# Reading an antibody interface on the ParE protein

A phenylalanine on a loop just past a helix sits at the center of this site, with antibody side chains gathered around it. It belongs to the target, the plasmid stabilization system protein ParE from Desulfomicrobium, and the binder is an antibody Fv. All structures and changes in binding here come from computation, not experiment.

Target sequence: MLSIKWTPPARQDILEAAKHALEEDPAKAAKLAATIFKAVEQLALFPGSAPPGRIEGTRQLNLPKLPFVIVYKIGFTELHILRILHNSRHPGHQNVP

Starting design: VH: QVQLQQSRAELARPGASVKMSCKASGYTFTNYFIQWVKQRPGQALEWIGYIYPADGYTKNNQKFKDKATLTADKSSSTAYMQLSSLTSDDSAVYYCARGFSHRDYWGQGTTLTVSS VL: DIVLTQSPAILSVTPGDSVSLSCRASQSIMIFLHWYQQRSHESPRLLITYATTRASGIPSRFSGNGSGTDFTLNINSVETEDFGMYFCQQNYDAPATFGGGTKLEIK

In silico complex, binder last:
Amino acid sequence: MLSIKWTPPARQDILEAAKHALEEDPAKAAKLAATIFKAVEQLALFPGSAPPGRIEGTRQLNLPKLPFVIVYKIGFTELHILRILHNSRHPGHQNVP
Amino acid sequence: QVQLQQSRAELARPGASVKMSCKASGYTFTNYFIQWVKQRPGQALEWIGYIYPADGYTKNNQKFKDKATLTADKSSSTAYMQLSSLTSDDSAVYYCARGFSHRDYWGQGTTLTVSS
Amino acid sequence: DIVLTQSPAILSVTPGDSVSLSCRASQSIMIFLHWYQQRSHESPRLLITYATTRASGIPSRFSGNGSGTDFTLNINSVETEDFGMYFCQQNYDAPATFGGGTKLEIK
Repeated sequence: MLSIKWTPPARQDILEAAKHALEEDPAKAAKLAATIFKAVEQLALFPGSAPPGRIEGTRQLNLPKLPFVIVYKIGFTELHILRILHNSRHPGHQNVP
Repeated sequence: QVQLQQSRAELARPGASVKMSCKASGYTFTNYFIQWVKQRPGQALEWIGYIYPADGYTKNNQKFKDKATLTADKSSSTAYMQLSSLTSDDSAVYYCARGFSHRDYWGQGTTLTVSS
Repeated sequence: DIVLTQSPAILSVTPGDSVSLSCRASQSIMIFLHWYQQRSHESPRLLITYATTRASGIPSRFSGNGSGTDFTLNINSVETEDFGMYFCQQNYDAPATFGGGTKLEIK
């Protein structure tokens, strides 16, 4: 299994997502984090399971029940989690990185 | 250290069901997928599927979707596989494993014999 | 499903010989190819992970190379303990698949 490396932006992304979810419901915040961590474990088991992302060299996993996308890169012996992006942003919002 | 201890050999008749177990120790059971693999004598191994114990999520190889049912009990750190509608083709050694890249994380195997 | 084709099916050698085992994938799997050894009545033992990385405790006479679709396991100076089955396995995408195996046997 690949070593999982979380970039500082990805760590901040999940923290910000959890903060927003906590404002609605603490149980939702916990489920959000658990779902993201499970998805990352799935990617470590099958790294080729998500299609190429918008950025060259990256891959993108859309979470089926959450409005989030995991952006990652396959390194030599590591799986790099680059971003956890909220996909409910409109295309105009999409121009914000 | 990490261990996966599988249940004893099973003998069953065609048409029956069996449920075998894989008890995990030495790590946080809910943090990792448990996979199941079939090996008939002299045959290649086949991936059956996996389970995520934290929430019970499963994914099966299409070949086994109506054959194998994967479950887990978090309180006992035990994964289970139930095989239904047994035939002689189900006679095999079944392994549980944690990940593909950790050699020390395969169970010892459970032999199933299906005979009339 | 990604098919892994191993060759040869049987490889008969004398201890001390050096051998190469082949595994070919039906599509690119990048480096997500693993090699296992299985001796009679034992669980599979991981030898090489990610095409080229020896697993912990594996003797240096074992080495792997390749990427994409063509992969090779090399055994320099085969020892008597090396006889048994060798198979490749991919986890690039689900379902995980295994090769049919190469039996390494004493000549």

Binder residues carry H: or L: for the heavy or light chain, numbered sequentially along each, and target residues have no prefix. The central phenylalanine is Phe46. Each candidate is built on, and compared with, the baseline, the best design so far.

## The Phe46 loop and its neighbors

The first candidate combines H:Gly99 to Ser in CDR-H3 with L:Asp93 to Thr and L:Ala94 to Pro in CDR-L3, and it ranks level with the starting design. L:Thr93 packs on Gly48, which the aspartate only grazed, and proline keeps alanine's contact with Phe46. Packing elsewhere on Phe46, Ile74 and Phe76 is lost, perhaps offsetting any gain. The baseline stays.

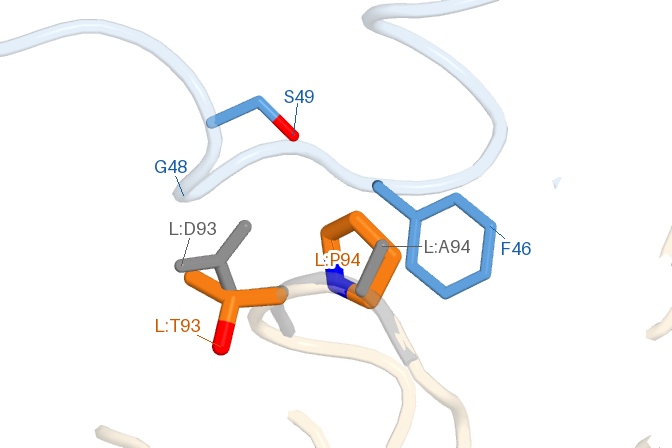
L:Asp93 to Thr and L:Ala94 to Pro beside Phe46, Gly48 and Ser49, with old side chains gray, new ones orange and target residues blue. Only one of the repeated predictions is pictured each time, with dashes for its possible hydrogen bonds; some don't hold up in repeat predictions, and the text doesn't count them.

Combining H:Gly99 to Ser, L:Thr53 to Val and L:Asp93 to Thr ranks higher. L:Thr93 again meets Gly48. In CDR-L2, L:Val53 packs on Phe76, where threonine had no steady contact, and L:Tyr50 gains Thr77. Exchanging a hydroxyl for a methyl plausibly suits the aromatic ring, though valine is not tested alone. All three substitutions enter the baseline.

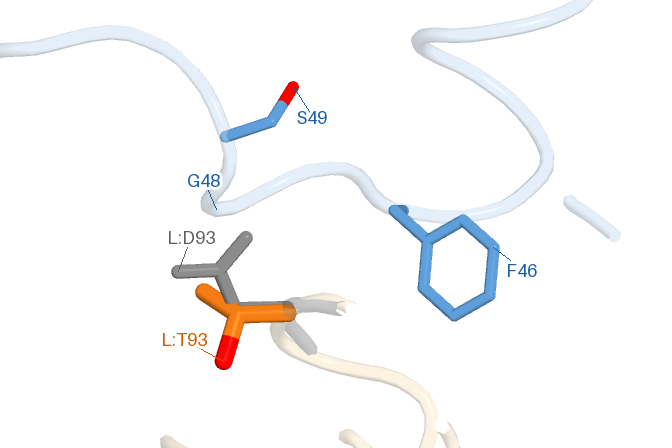
L:Asp93 to Thr near Phe46, Gly48 and Ser49.

With H:Tyr57 to Ser, L:Tyr50 to Asn and L:Ala96 to Ile, predicted binding is weaker, and the set is dropped. H:Ser57 trades packing on Lys38 for a hydrogen bond, and L:Ile96 still touches Phe46, although L:Asn91 no longer does. L:Tyr50 had hydrogen-bonded to the Met1 and Leu2 backbone and packed on Leu2 and Thr77. The shorter asparagine hardly reaches the target, a likely part of the cost.

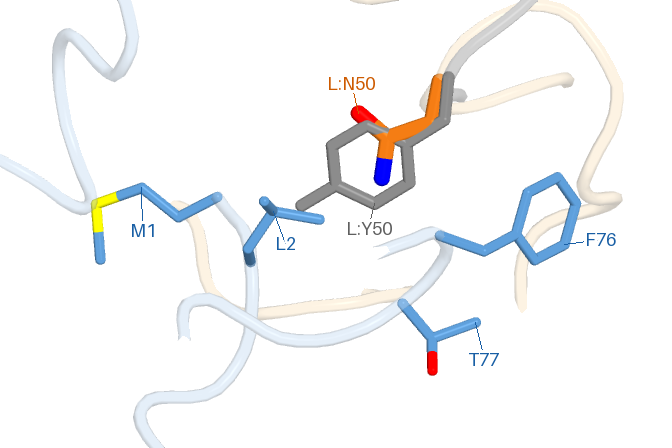
L:Tyr50 to Asn near Met1, Leu2, Phe76 and Thr77.

## The helix under the heavy chain

H:Tyr50 to Val, alone in CDR-H2, is predicted to destabilize the complex. Tyrosine packs on Leu45 and Phe46 and hydrogen-bonds to Gln42, whereas valine keeps only Leu45. New packing of H:Tyr57 on Gln42 does not compensate. The position appears to need a long reach, so tyrosine stays.

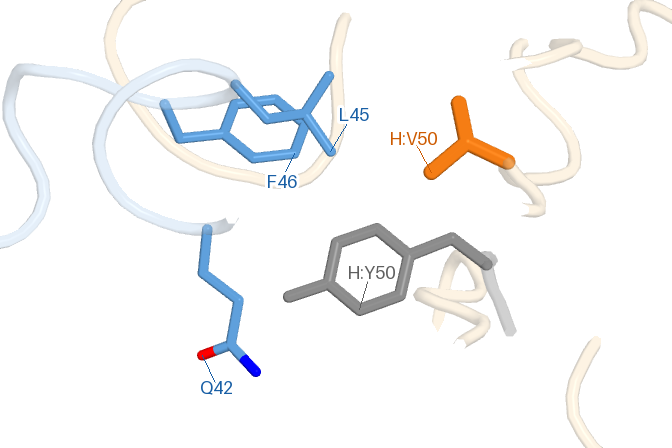
H:Tyr50 to Val beside Gln42, Leu45 and Phe46.

Computed binding goes up with H:Tyr32 to His in CDR-H1. Tyrosine only brushed Met1, while histidine packs on Glu41 and hydrogen-bonds to it. Next door, H:Phe33 gains packing on Lys38 and a backbone hydrogen bond to Glu41. A compact ring with a donor nitrogen seems well matched to this acidic residue, and histidine joins the baseline.

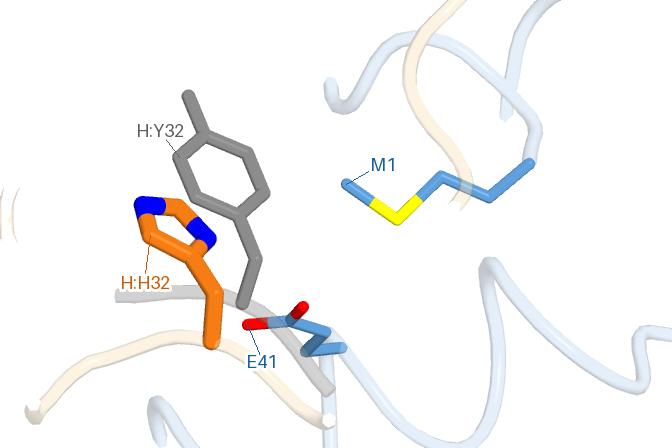
H:Tyr32 to His with Met1 and Glu41.

## The loops under the light chain

Tried alone, L:Ala94 to Pro leaves the ranking about where it was. Both small nonpolar residues pack on Phe46, so proline apparently adds little. Alanine remains.

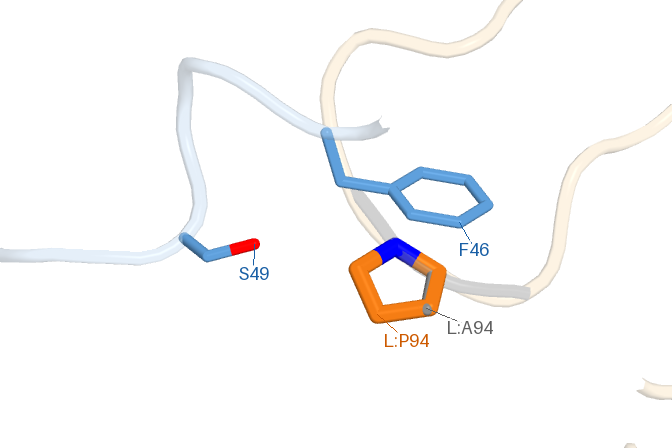
L:Ala94 to Pro near Phe46 and Ser49.

The candidate with L:Ile31 to Val, L:Asn91 to Trp and L:Tyr92 to Leu comes out behind in the prediction and is set aside. Valine loses Phe76. Tryptophan reaches Met1, Leu2 and Pro47, but gives up asparagine's packing on Phe46 and its hydrogen bond to the Leu45 backbone. Leucine holds Gly48 but cannot hydrogen-bond to Arg59, and L:Tyr50 loses its bond to Leu2. Added bulk may be a poor trade for well-placed polar groups.

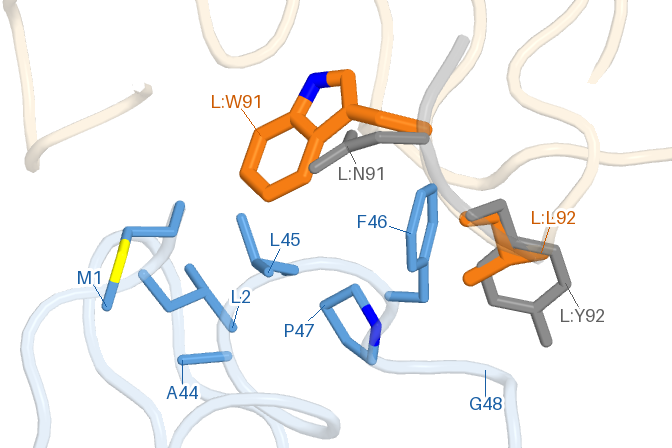
L:Asn91 to Trp and L:Tyr92 to Leu near Met1, Leu2 and the stretch from Ala44 to Gly48.

By itself, L:Ile31 to Val in CDR-L1 makes no clear difference to predicted binding and is not adopted. The Phe76 contact disappears again, so it looks dispensable, and the previous setback more likely comes from the CDR-L3 substitutions.

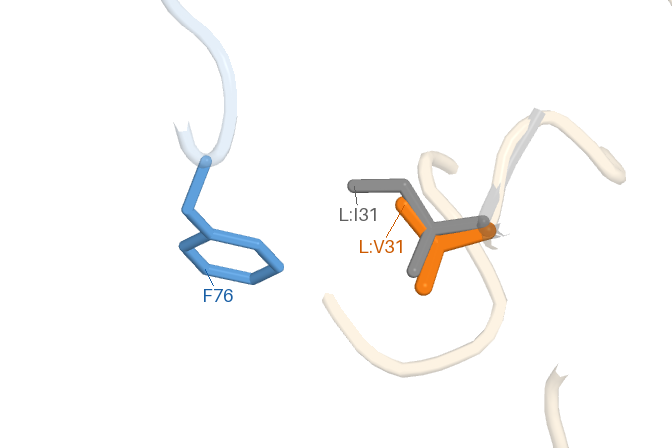
L:Ile31 to Val beside Phe76.

## The N-terminus and nearby surface

H:Phe100 to Ile, H:His102 to Tyr and L:Tyr50 to Phe together rank about even with the baseline, which stands. H:Ile100 only skims Met1, as phenylalanine did. H:Tyr102 turns a marginal contact with Thr77 into packing and a hydrogen bond. L:Phe50 packs on Met1, Leu2 and Thr77 but, lacking the hydroxyl, loses the backbone bonds. Gain and loss may cancel.

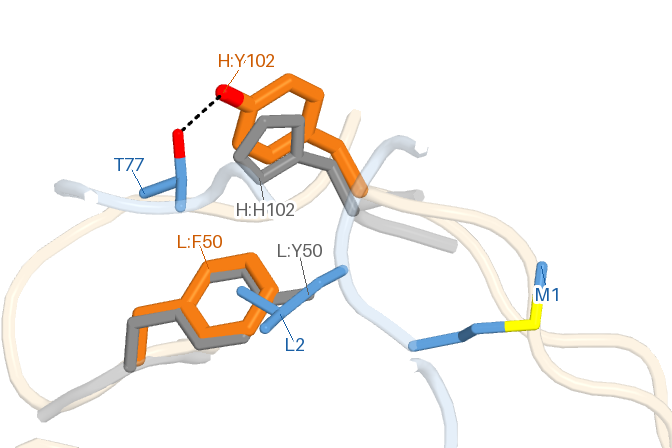
L:Tyr50 to Phe and H:His102 to Tyr near Met1, Leu2 and Thr77.

The prediction puts H:Asn31 to Lys, H:Phe100 to Leu and L:Phe32 to Ile ahead, and all three carry forward. The contacts do not explain why. The heavy-chain positions remain marginal, near Glu41 and Met1 respectively, while L:Ile32 keeps Pro47 but loses Leu2 and Ile74. Lysine might attract Glu41 from a distance, but no salt bridge appears.

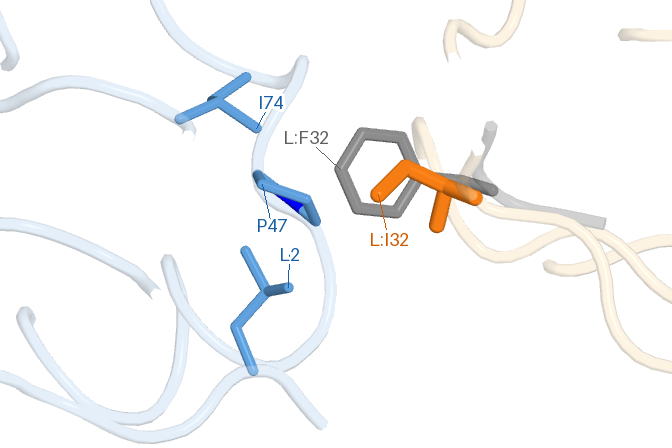
L:Phe32 to Ile beside Leu2, Pro47 and Ile74.

Predicted binding is far weaker with L:Ile32 to Trp, L:Tyr50 to Phe and L:Ala94 to Tyr, so none is kept. Tryptophan adds Leu2 and Ile74 to the Pro47 contact, but L:Met30 loses Ile74. L:Phe50 again forfeits the backbone bonds, and L:Tyr94 packs on Phe46 as alanine did. Since L:Phe50 also appeared in a neutral candidate, crowding by the two enlarged side chains is a reasonable suspicion.

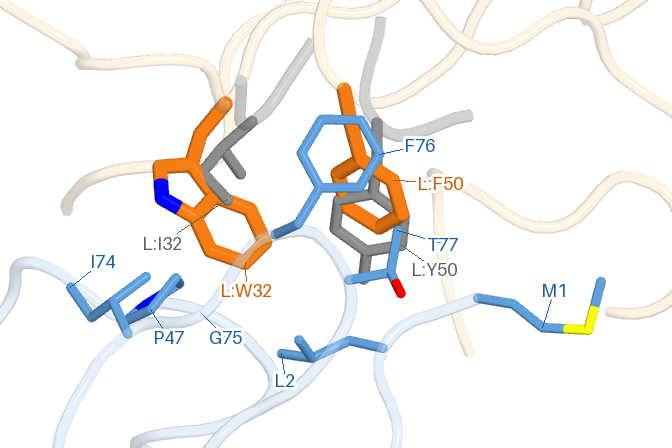
L:Tyr50 to Phe and L:Ile32 to Trp near Met1, Leu2, Pro47 and the stretch from Ile74 to Thr77.

## CDR-L3 along the target backbone

A candidate carrying H:Leu100 to Phe, L:Asn91 to His and L:Ala96 to Thr ranks lower and is discarded. Histidine preserves the Leu45 bond and Phe46 packing, and adds Met1. Threonine, however, largely loses Phe46, and L:Ile31 leaves Phe76. H:Phe100 stays peripheral but reverses part of an earlier gainful set, so the cause remains open.

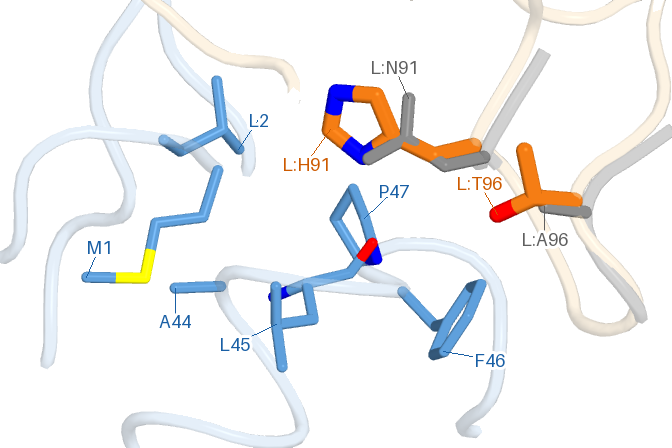
L:Asn91 to His and L:Ala96 to Thr near Met1, Leu2, Leu45, Phe46 and Pro47.

Computed binding holds steady with L:Tyr92 to Phe. The hydrogen bond to Arg59 goes, while packing and the backbone bond with Gly48 persist. The hydroxyl thus seems to contribute little, though the baseline retains tyrosine.

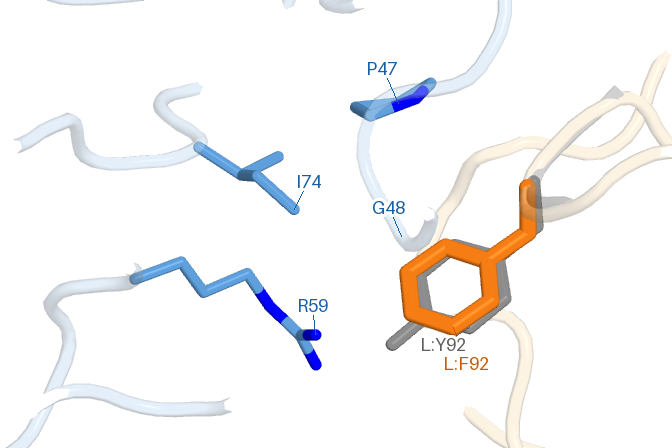
L:Tyr92 to Phe near Pro47, Gly48, Arg59 and Ile74.

## Lys38, Glu41 and Leu45

H:Tyr52 to Phe, H:Asp55 to Asn and L:Asn91 to Ser are together predicted to destabilize the complex greatly and are left behind. H:Phe52 loses packing on Lys38, and neutral H:Asn55 cannot form aspartate's salt bridge to it. H:Phe33 also leaves Lys38, and H:His32 loses its Glu41 bond. L:Ser91 keeps Phe46 but misses the Leu45 backbone. The loosened hold on the helix probably matters, though these losses cannot be separated.

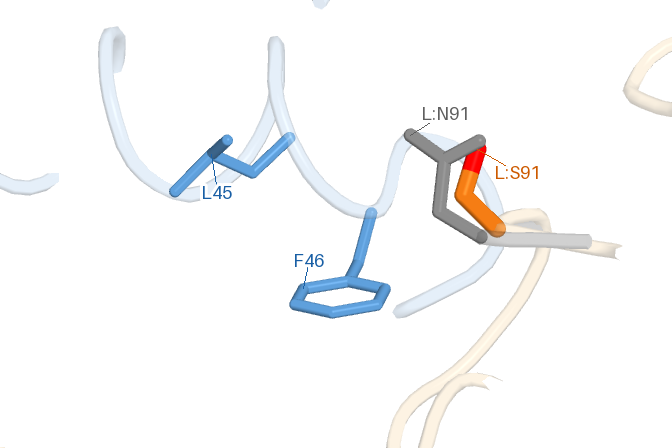
L:Asn91 to Ser beside Leu45 and Phe46.

With H:Phe33 to Tyr, H:Ser101 to Arg and L:Tyr50 to Leu, computed binding goes down and the baseline is retained. H:Tyr33 still packs on Glu41, Gln42 and Leu45, but loses Lys38 and the backbone bond to Glu41, and the H:His32 bond goes too. H:Arg101 loses serine's backbone bond with Met1. L:Leu50 keeps its packing but none of tyrosine's hydrogen bonds. Fraying at both the helix and the N-terminus could explain the decline.

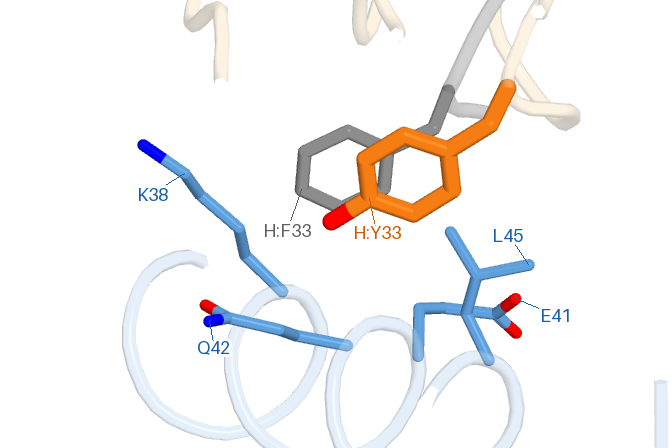
H:Phe33 to Tyr against Lys38, Glu41, Gln42 and Leu45.

## What the site asks of a binder

The best design carries H:Asn31 to Lys, H:Tyr32 to His, H:Gly99 to Ser, H:Phe100 to Leu, L:Phe32 to Ile, L:Thr53 to Val and L:Asp93 to Thr. It ranks far above the start, with a confidently modelled interface.

Final design: VH: QVQLQQSRAELARPGASVKMSCKASGYTFTKHFIQWVKQRPGQALEWIGYIYPADGYTKNNQKFKDKATLTADKSSSTAYMQLSSLTSDDSAVYYCARSLSHRDYWGQGTTLTVSS VL: DIVLTQSPAILSVTPGDSVSLSCRASQSIMIILHWYQQRSHESPRLLITYATVRASGIPSRFSGNGSGTDFTLNINSVETEDFGMYFCQQNYTAPATFGGGTKLEIK

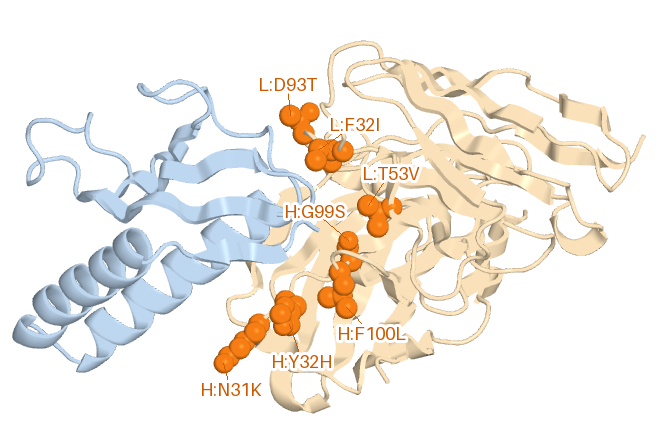
The final complex, with the target pale blue, the binder pale orange and side chains that differ from the start as orange spheres.

The predictions favor enclosing Phe46 with aromatic rings, H:Trp47 and H:Tyr50, and small nonpolar residues at L:94 and L:96. On the helix they favor histidine at H:32 for Glu41, phenylalanine at H:33, and the acidic H:Asp55 with H:Tyr52 and H:Tyr57 around Lys38. Exposed target backbone suits hydrogen-bonding partners: L:Asn91 for Leu45, and L:Tyr50, H:Ser99 and H:Ser101 at the N-terminus. Modest side chains at L:32, L:53 and L:93 cover Pro47, Phe76 and Gly48.

The evidence is clearest for H:His32 and H:Tyr50, whose positions were varied singly, while the L:Tyr92 hydroxyl and the L:Ile31 contact look optional. The predictions argue against shrinking H:Tyr50 and, more tentatively, against neutralizing H:Asp55, removing the ring of L:Tyr50, or placing large aromatics at L:32, L:91 and L:94.